# Fitting a helical minibinder to a CBS domain protein

A phenylalanine ringed by aspartates marks this site on a CBS domain-containing protein from Asticcacaulis. It sits on a strand beside a helix bearing a methionine, an arginine and more acidic residues.

Target sequence: MHVKDIMSADFKFARPQTTLREAAVLMRDGDYGYLPIGDSEKLKGAVTDRDIVIRAVAAGLSADTPVSEIMSESIIYCFEDDDIREAADMMKREQIRRLAVLNDAKRLVGIITLGDIARADEQRLAGEIELQVAQPA

Starting binder: MEGLTPREKRIVELKEERRIMRAQFSDILHELRQAGASVELVNRVDEIKAAIGLKYANEIKALQ

Modelled complex:
Amino acid sequence: MHVKDIMSADFKFARPQTTLREAAVLMRDGDYGYLPIGDSEKLKGAVTDRDIVIRAVAAGLSADTPVSEIMSESIIYCFEDDDIREAADMMKREQIRRLAVLNDAKRLVGIITLGDIARADEQRLAGEIELQVAQPA
Amino acid sequence: MEGLTPREKRIVELKEERRIMRAQFSDILHELRQAGASVELVNRVDEIKAAIGLKYANEIKALQ
């Protein structure tokens, strides 16, 4: 099972100059807490709703502050054709719950979460049980 | 691999080689981050990983 089979391709992408207010609106309207940041579809960083709370609100930064001031620039990502187990291993090793997903040209094509992997694994296990129950004795 | 043409077998081999290479670089990048390497250095090593992956992608495409 590949990352592209279970990733979310319906995500918002923002530029480094996007303000914290704008980022929060995108997260609210899209009902997600992770926002990749980049130029011309190339990934430069990422910001989470937790980052906004901890790095900006707690530091007294205004909502007009660009996300580039608080975003994570050391990007941890996977490729769309990677196996989901390798994506899970990266999440565990790096202690993160979300990965940007890139194609072979390093362009952003999706987001995969630990929850996506967990749901896919539950569906696989449930399918294996149903197959075993349906097998003739 | 059973029932695969030589071309199909080569594609499978290239995909496995790419997977192993990507895993090795992921370990190296993790170690660099843990050692406090600069964002610039980490990103340069990551670009090498991506460039090698693109060579695999092009080679696989040429066989399809």

Every structure here is computed, and every change in binding is a model's estimate rather than a measurement.

The binder has 64 residues, so any higher number belongs to the target. Its first helix faces target residues F79, D81, D82, E86, R93 and E94, while its second runs past E73, S74, Y77, D104 and K106. Each step mutates the parent, meaning the best design so far.

## Step 1: S26R, V42I, E47D

With S26R, V42I and E47D, the complex is predicted to hold about as before. On the first helix, R26 forms a salt bridge with target D82 and rests against M90, which serine only grazed. On the second, I42 still skims target S74 and D47 keeps the bridge to K106, but V39 loses its contact with S74. The starting design remains the parent.

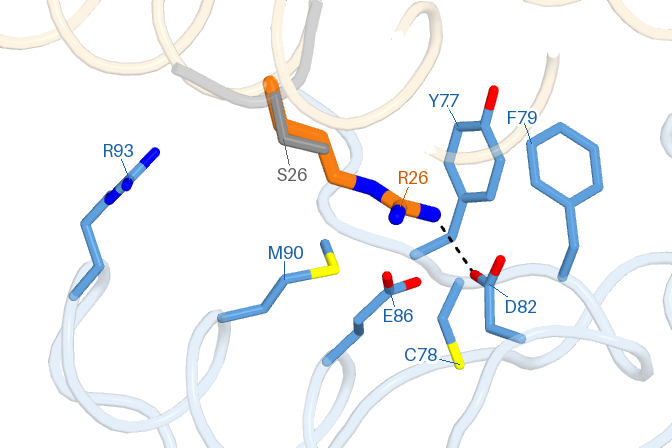
S26R near target D82, M90 and R93, with the old side chain gray, the new one orange and target residues blue. Dashes in these pictures mark polar contacts in a single prediction; the text goes by what most predictions agree on, which may be fewer bonds.

## Step 2: K15E, I20E, D27A

Judged against the parent, K15E, I20E and D27A confer greatly diminished predicted binding. The model cannot place this variant reliably. Of these first-helix positions, only 27 had a steady partner, target R93. Losing that salt bridge may hurt here, as may adding negative charge near an acidic site. The parent stays.

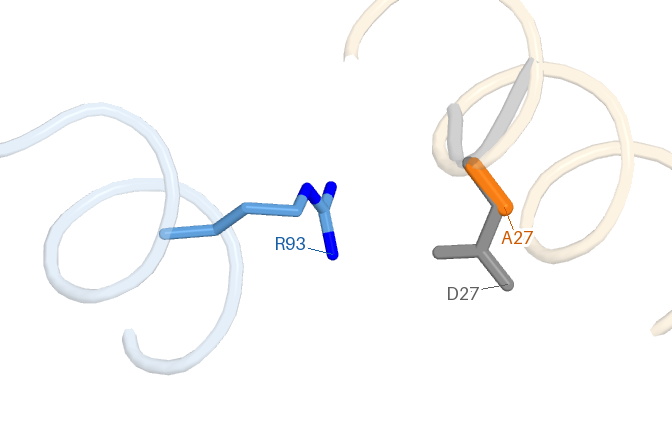
D27A beside target R93, with the variant overlaid on the parent's pose.

## Step 3: A23R, D27A

Modeling suggests that A23R with D27A, versus the parent, loosens binding sharply. No dependable arrangement emerges. Binder A23, on the first helix, had no lasting contact, and D27A again removes the charge that paired with target R93. Their effects cannot be separated, and neither is kept.

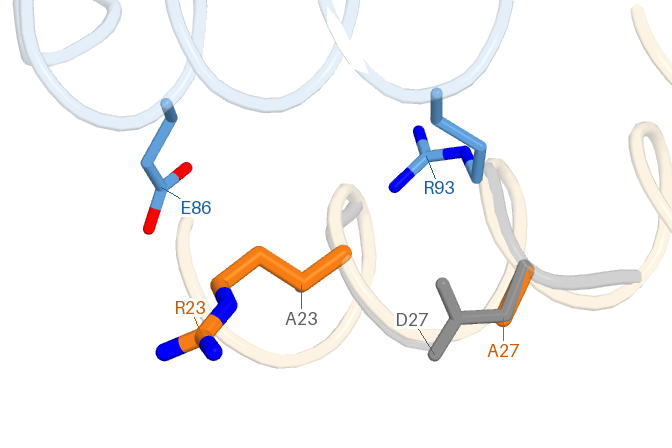
A23R and D27A near target E86 and R93, superimposed on the parent's pose.

## Step 4: A23R, S26R, V42I

In the A23R, S26R, V42I variant, the binder's predicted hold is far weaker. Its placement is uncertain, and the old side chains had little contact to lose. S26R and V42I were tolerated alongside E47D in step 1, so A23R may suit this particular sequence poorly, though the contacts do not say why. The parent stands.

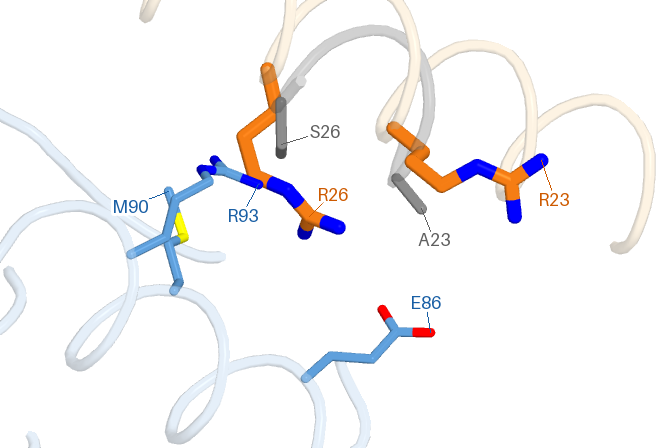
S26R and A23R with target E86, M90 and R93.

## Step 5: S26Y, K49F

Owing to S26Y and K49F, the modeled complex strengthens. Where serine hardly reached the target, Y26 lies against C78 and M90 and hydrogen bonds to D82 and the F79 backbone. A ring tipped with a hydroxyl plausibly suits this partly greasy, partly polar patch.

On the second helix, K49 brushed target F79, while F49 has no steady partner. Binder R19, E47 and L54 lose contacts with E86, K106 and D104, respectively. Neither mutation is tested alone, and both enter the new parent.

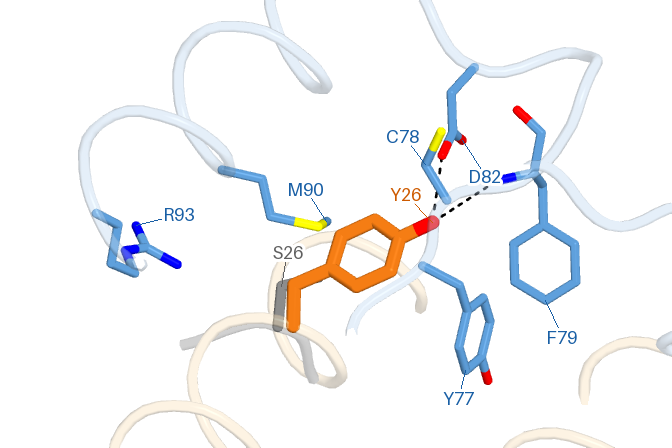
S26Y among target C78, F79, D82 and M90.

## Step 6: Y26W, H30R, D46N

Compared with the parent, Y26W, H30R and D46N confer much poorer computed binding. The model finds no convincing fit. Tryptophan lacks the hydroxyl of Y26, arginine replaces a histidine nestled against target R93 and E94, and asparagine gives up the charge that paired D46 with target K106. Any of these could matter, and all are dropped.

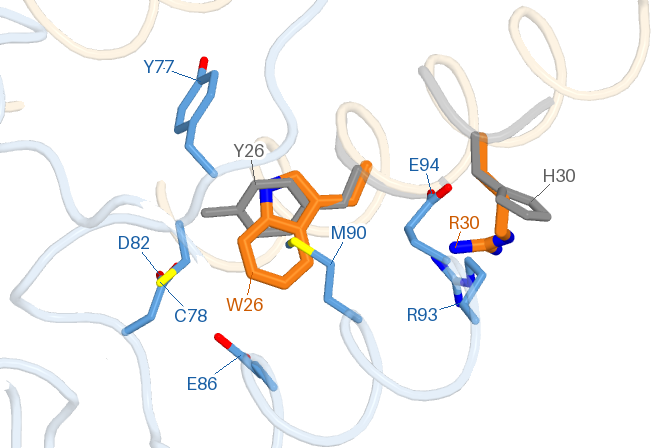
Y26W and H30R near target D82, M90, R93 and E94, overlaid on the parent's pose.

## Step 7: R19N, Y26M

The modeled complex suggests that R19N with Y26M loosens binding. Binder R19 only grazed target E86, and N19 has no stable contact. M26 lies against target Y77, F79 and M90 but lacks tyrosine's hydrogen bonds, so nonpolar contact alone may be insufficient here. The parent is retained.

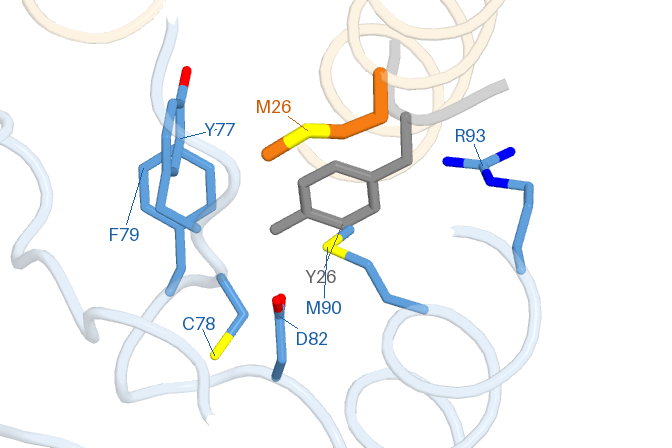
Y26M beside target Y77, F79, D82 and M90.

## Step 8: Y26K, D46W

In the Y26K, D46W variant, the expected hold on the target is much weaker. No reliable complex appears. Lysine removes the ring at 26, while tryptophan replaces a small acid that hydrogen bonded to target Y77 and paired with K106. A bulky, neutral ring probably serves those partners badly. Neither mutation carries forward.

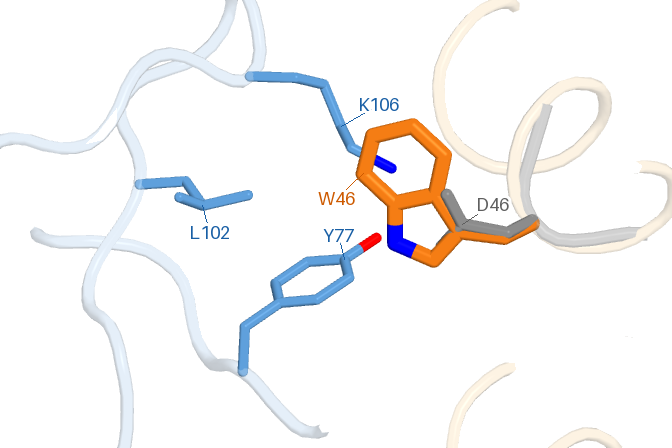
D46W near target Y77, L102 and K106, superimposed on the parent's pose.

## Step 9: E2P, V12A, V39K

After E2P, V12A and V39K, the predicted complex stays about as stable as before. Binder positions 2, in a loop, and 12, in the first helix, make no steady target contact either way. On the second helix, V39 touched target E73 and S74, whereas K39 leans on E73 and forms a salt bridge with it. The trade appears even, and the parent stays.

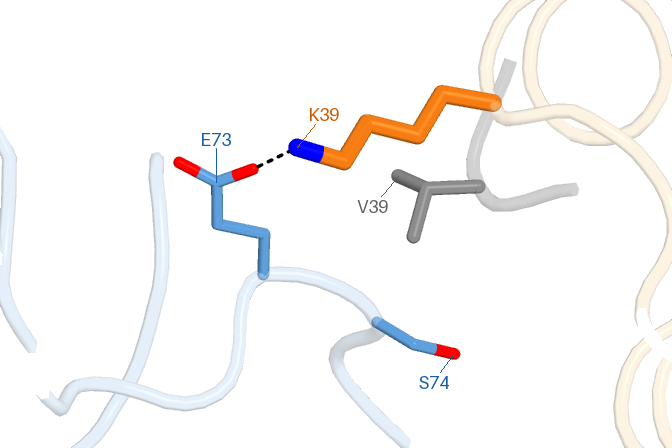
V39K beside target E73 and S74.

## Step 10: H30R, D46K

Judged against the parent, H30R and D46K confer severely diminished predicted binding. The new contacts cannot be trusted, but the old ones suggest repulsion: binder H30 lay against target R93, and D46 paired with K106. Both mutations bring a positive charge toward another, and both are discarded.

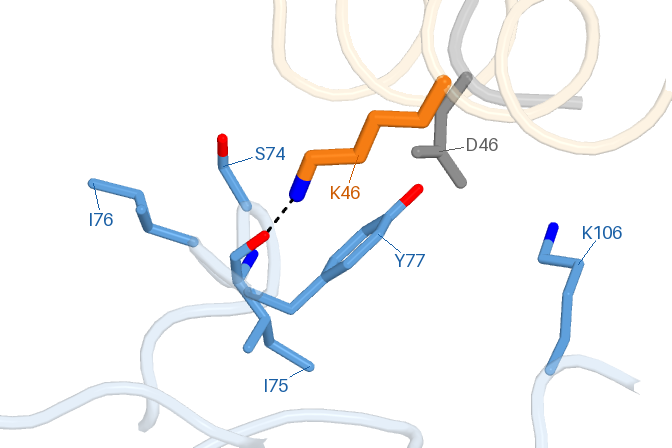
D46K with target S74, I76, Y77 and K106.

## Step 11: R33H, D46F

Modeling indicates that R33H with D46F greatly loosens binding. The binder has no well-defined placement. In the parent, first-helix R33 lies on target I76 and bridges to E94, a job for which histidine is probably too short and too weakly charged. F46 cannot reproduce aspartate's polar bonds to target Y77 and K106. The parent continues.

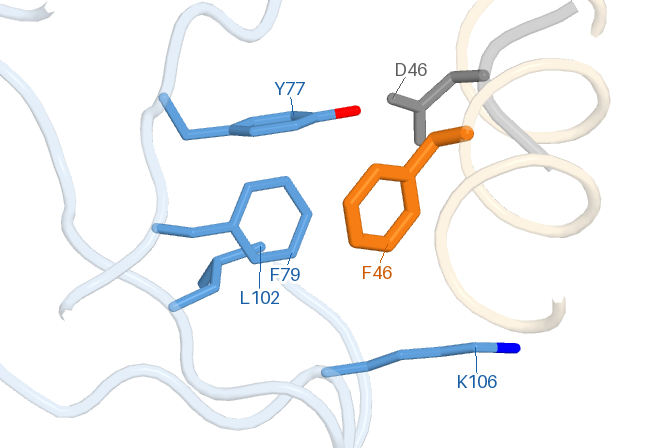
D46F near target Y77, F79 and K106.

## Step 12: A23R, Y26R, E47D

In the A23R, Y26R, E47D variant, the binder's predicted hold is stronger. R23 reaches target E86 and D89, which alanine left untouched. R26 gives up tyrosine's contacts with target C78 and F79 but stays on M90, forms a salt bridge with D82 and adds a backbone hydrogen bond with R93. Arginine's long stem and charged tip seem well matched to this mixed surface.

D47 restores a bridge to target K106 and binder L54 returns to D104, while R33 leaves I76. All three mutations join the parent. The same arginines fared badly in step 4, so their value apparently depends on the surrounding sequence.

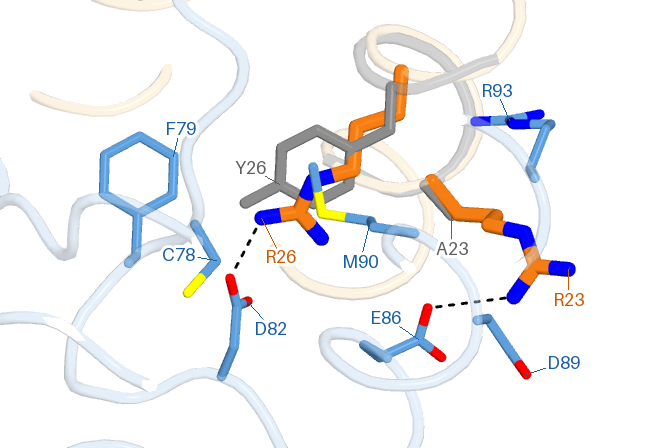
Y26R and A23R among target D82, E86, D89, M90 and R93.

## Step 13: R26S, V39K

Owing to R26S and V39K, the computed complex weakens greatly. S26 hydrogen bonds with target R93 but abandons D82 and M90. K39 again pairs with target E73, and binder R19 gains a bridge to E86 as D47 loses its own to K106. Since V39K was tolerated in step 9, the loss of R26 is the likelier cause. The parent stands.

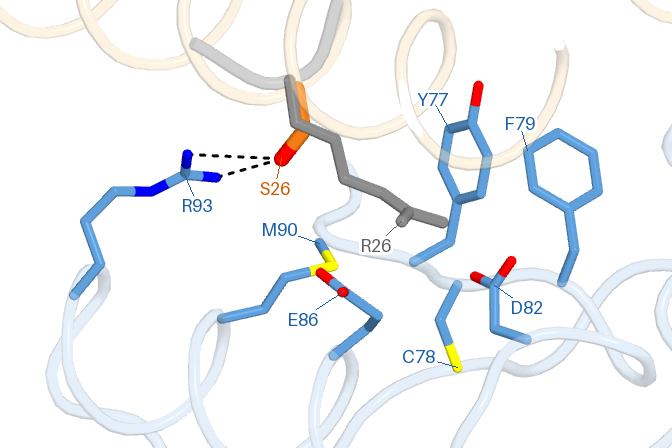
R26S near target D82, M90 and R93.

## Step 14: R26D, H30D, D46V

Relative to the parent, R26D, H30D and D46V confer far poorer predicted binding. The model settles on no credible pose. The new aspartates would face target D82 and E94, probably repelling them, while valine offers no polar group to target Y77 or K106. None is kept.

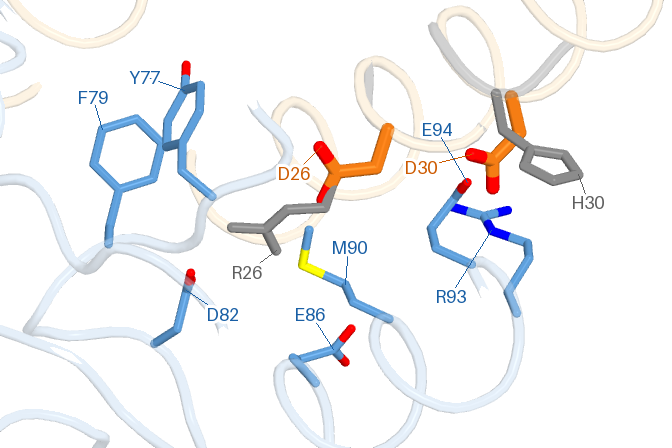
R26D and H30D near target D82, M90, R93 and E94, overlaid on the parent's pose.

## Step 15: R22K, V42L

The modeled complex suggests that R22K with V42L loosens binding. First-helix R22 lay on target F79 while pairing with D81, D82 and D104, and lysine keeps only F79 and D82. Arginine's broad, forked tip likely spans the acid cluster better. L42, like valine, just skims target S74.

Elsewhere, binder R33 and F49 settle against I76 and F79, but R18, R23 and R33 lose polar links to D81, E86 and S74. The parent is unchanged.

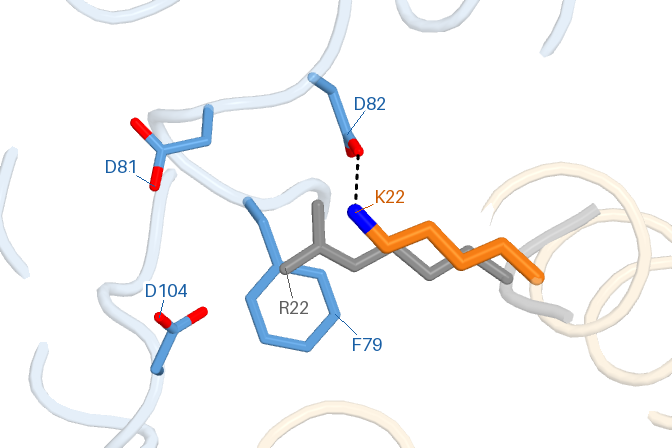
R22K among target F79, D81, D82 and D104.

## Step 16: R23N, R26K

In the R23N, R26K variant, the modeled hold is weaker. N23 offers a hydrogen bond to target E86 in place of salt bridges to E86 and D89. K26 retains target D82 and M90 but loses the backbone bond with R93, and binder R33 releases S74. New bridges from binder R18 to D104 and R19 to E86 apparently fail to compensate, and both arginines stay.

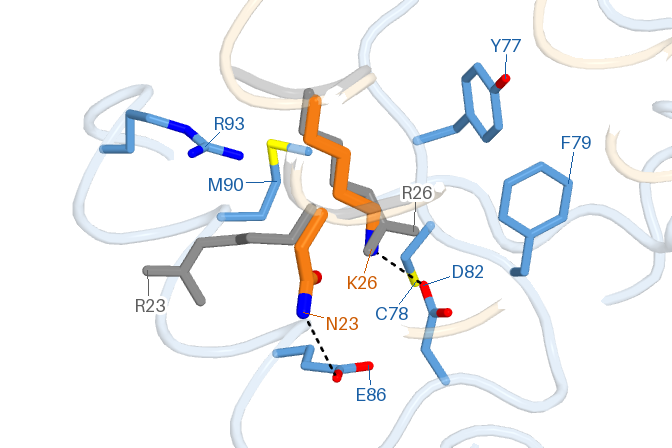
R26K and R23N with target D82, E86, M90 and R93.

## Step 17: R26M, V39K, E59L

Owing to R26M, V39K and E59L, the complex is predicted to weaken sharply. M26 nestles against target Y77, F79 and M90, but neither it nor binder R22 now bridges to D82. K39 pairs with target E73, and second-helix position 59 remains without a partner.

Binder R18 and F49 gain contacts, while R33 and D47 lose polar ones. As in step 7, leaving target D82 unanswered from position 26 looks costly. The parent stays.

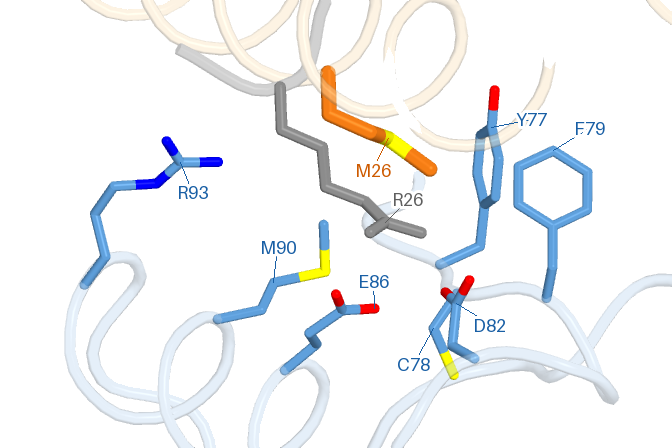
R26M beside target Y77, F79, D82 and M90.

## Step 18: D27A, V42I, E59A

Judged against the parent, D27A, V42I and E59A confer improved predicted binding. Their own contacts do not explain it: A27 gives up the bridge to target R93, I42 still only brushes S74, and position 59 has no partner before or after.

Elsewhere, binder R19 gains a bridge to E86, and R33 and F49 settle against I76 and F79, while R26, R33 and D47 lose polar links to R93, S74 and K106. Shedding negative charge may help near this acidic site, although steps 2 and 3 suggest that any benefit of D27A depends on context. All three mutations are kept.

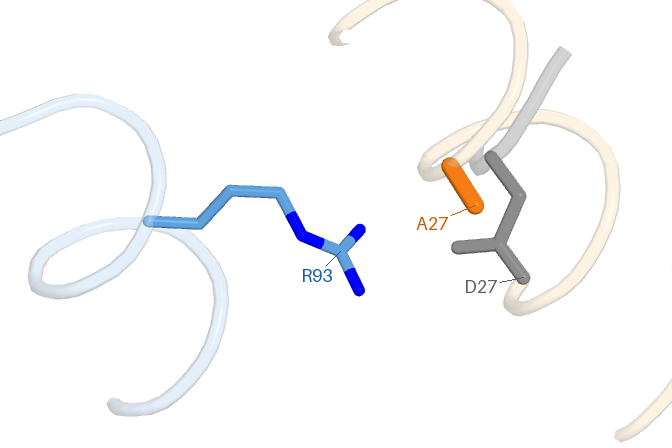
D27A beside target R93.

## Step 19: R22K, H30K, V39N

Modeling suggests that R22K, H30K and V39N together loosen binding drastically. No trustworthy pose results. R22K accompanied lost bridges to target D81 and D104 in step 15, K30 would put a positive charge beside target R93, and N39 replaces the valine resting on E73 and S74. The blame cannot be divided, and the parent is retained.

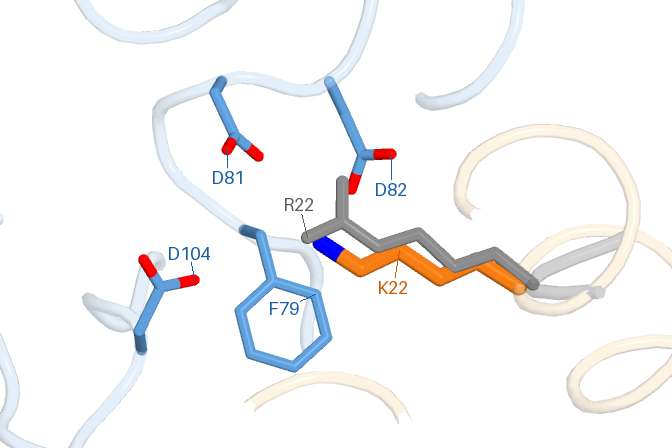
R22K near target F79, D81, D82 and D104, superimposed on the parent's pose.

## What this target wants

The best design comes from step 18 and carries A23R, S26R, D27A, V42I, E47D, K49F and E59A relative to the start. Its interface is confidently modeled, and its predicted binding is far better than the starting design's.

Final binder: MEGLTPREKRIVELKEERRIMRRQFRAILHELRQAGASVELINRVDDIFAAIGLKYANAIKALQ

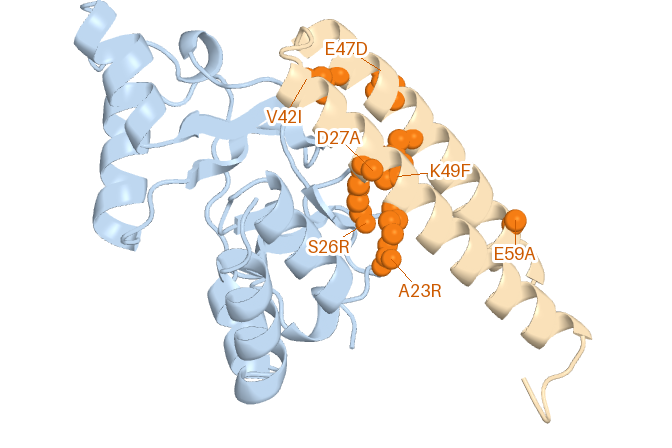
The whole final complex, with the target pale blue, the binder pale orange and side chains that differ from the start as orange spheres.

The predictions favor an arginine-rich first helix facing the target's acids. Binder R22 covers F79 and engages D81, D82 and D104, while R18 pairs with D81, R19 and R23 with E86, and R33 with E94. Position 26 appears to need a side chain that both lies on target M90 and bonds to D82, as arginine and tyrosine do.

They also favor keeping binder H30 against R93 and E94, and D46 against Y77 and K106. Every variant that altered either lost its reliable pose, though none changed one alone. Binder V39, F49, A50 and A57 supply nonpolar contact along the second helix, and position 39 can also accept lysine.

The modeled results argue against serine, methionine or aspartate at 26, shorter replacements for the arginines at 22, 23 and 33, and loss of the acid at 46. An added salt bridge does not guarantee a predicted gain, and a mutation found in a poorer variant can belong to a better one once its neighbors change.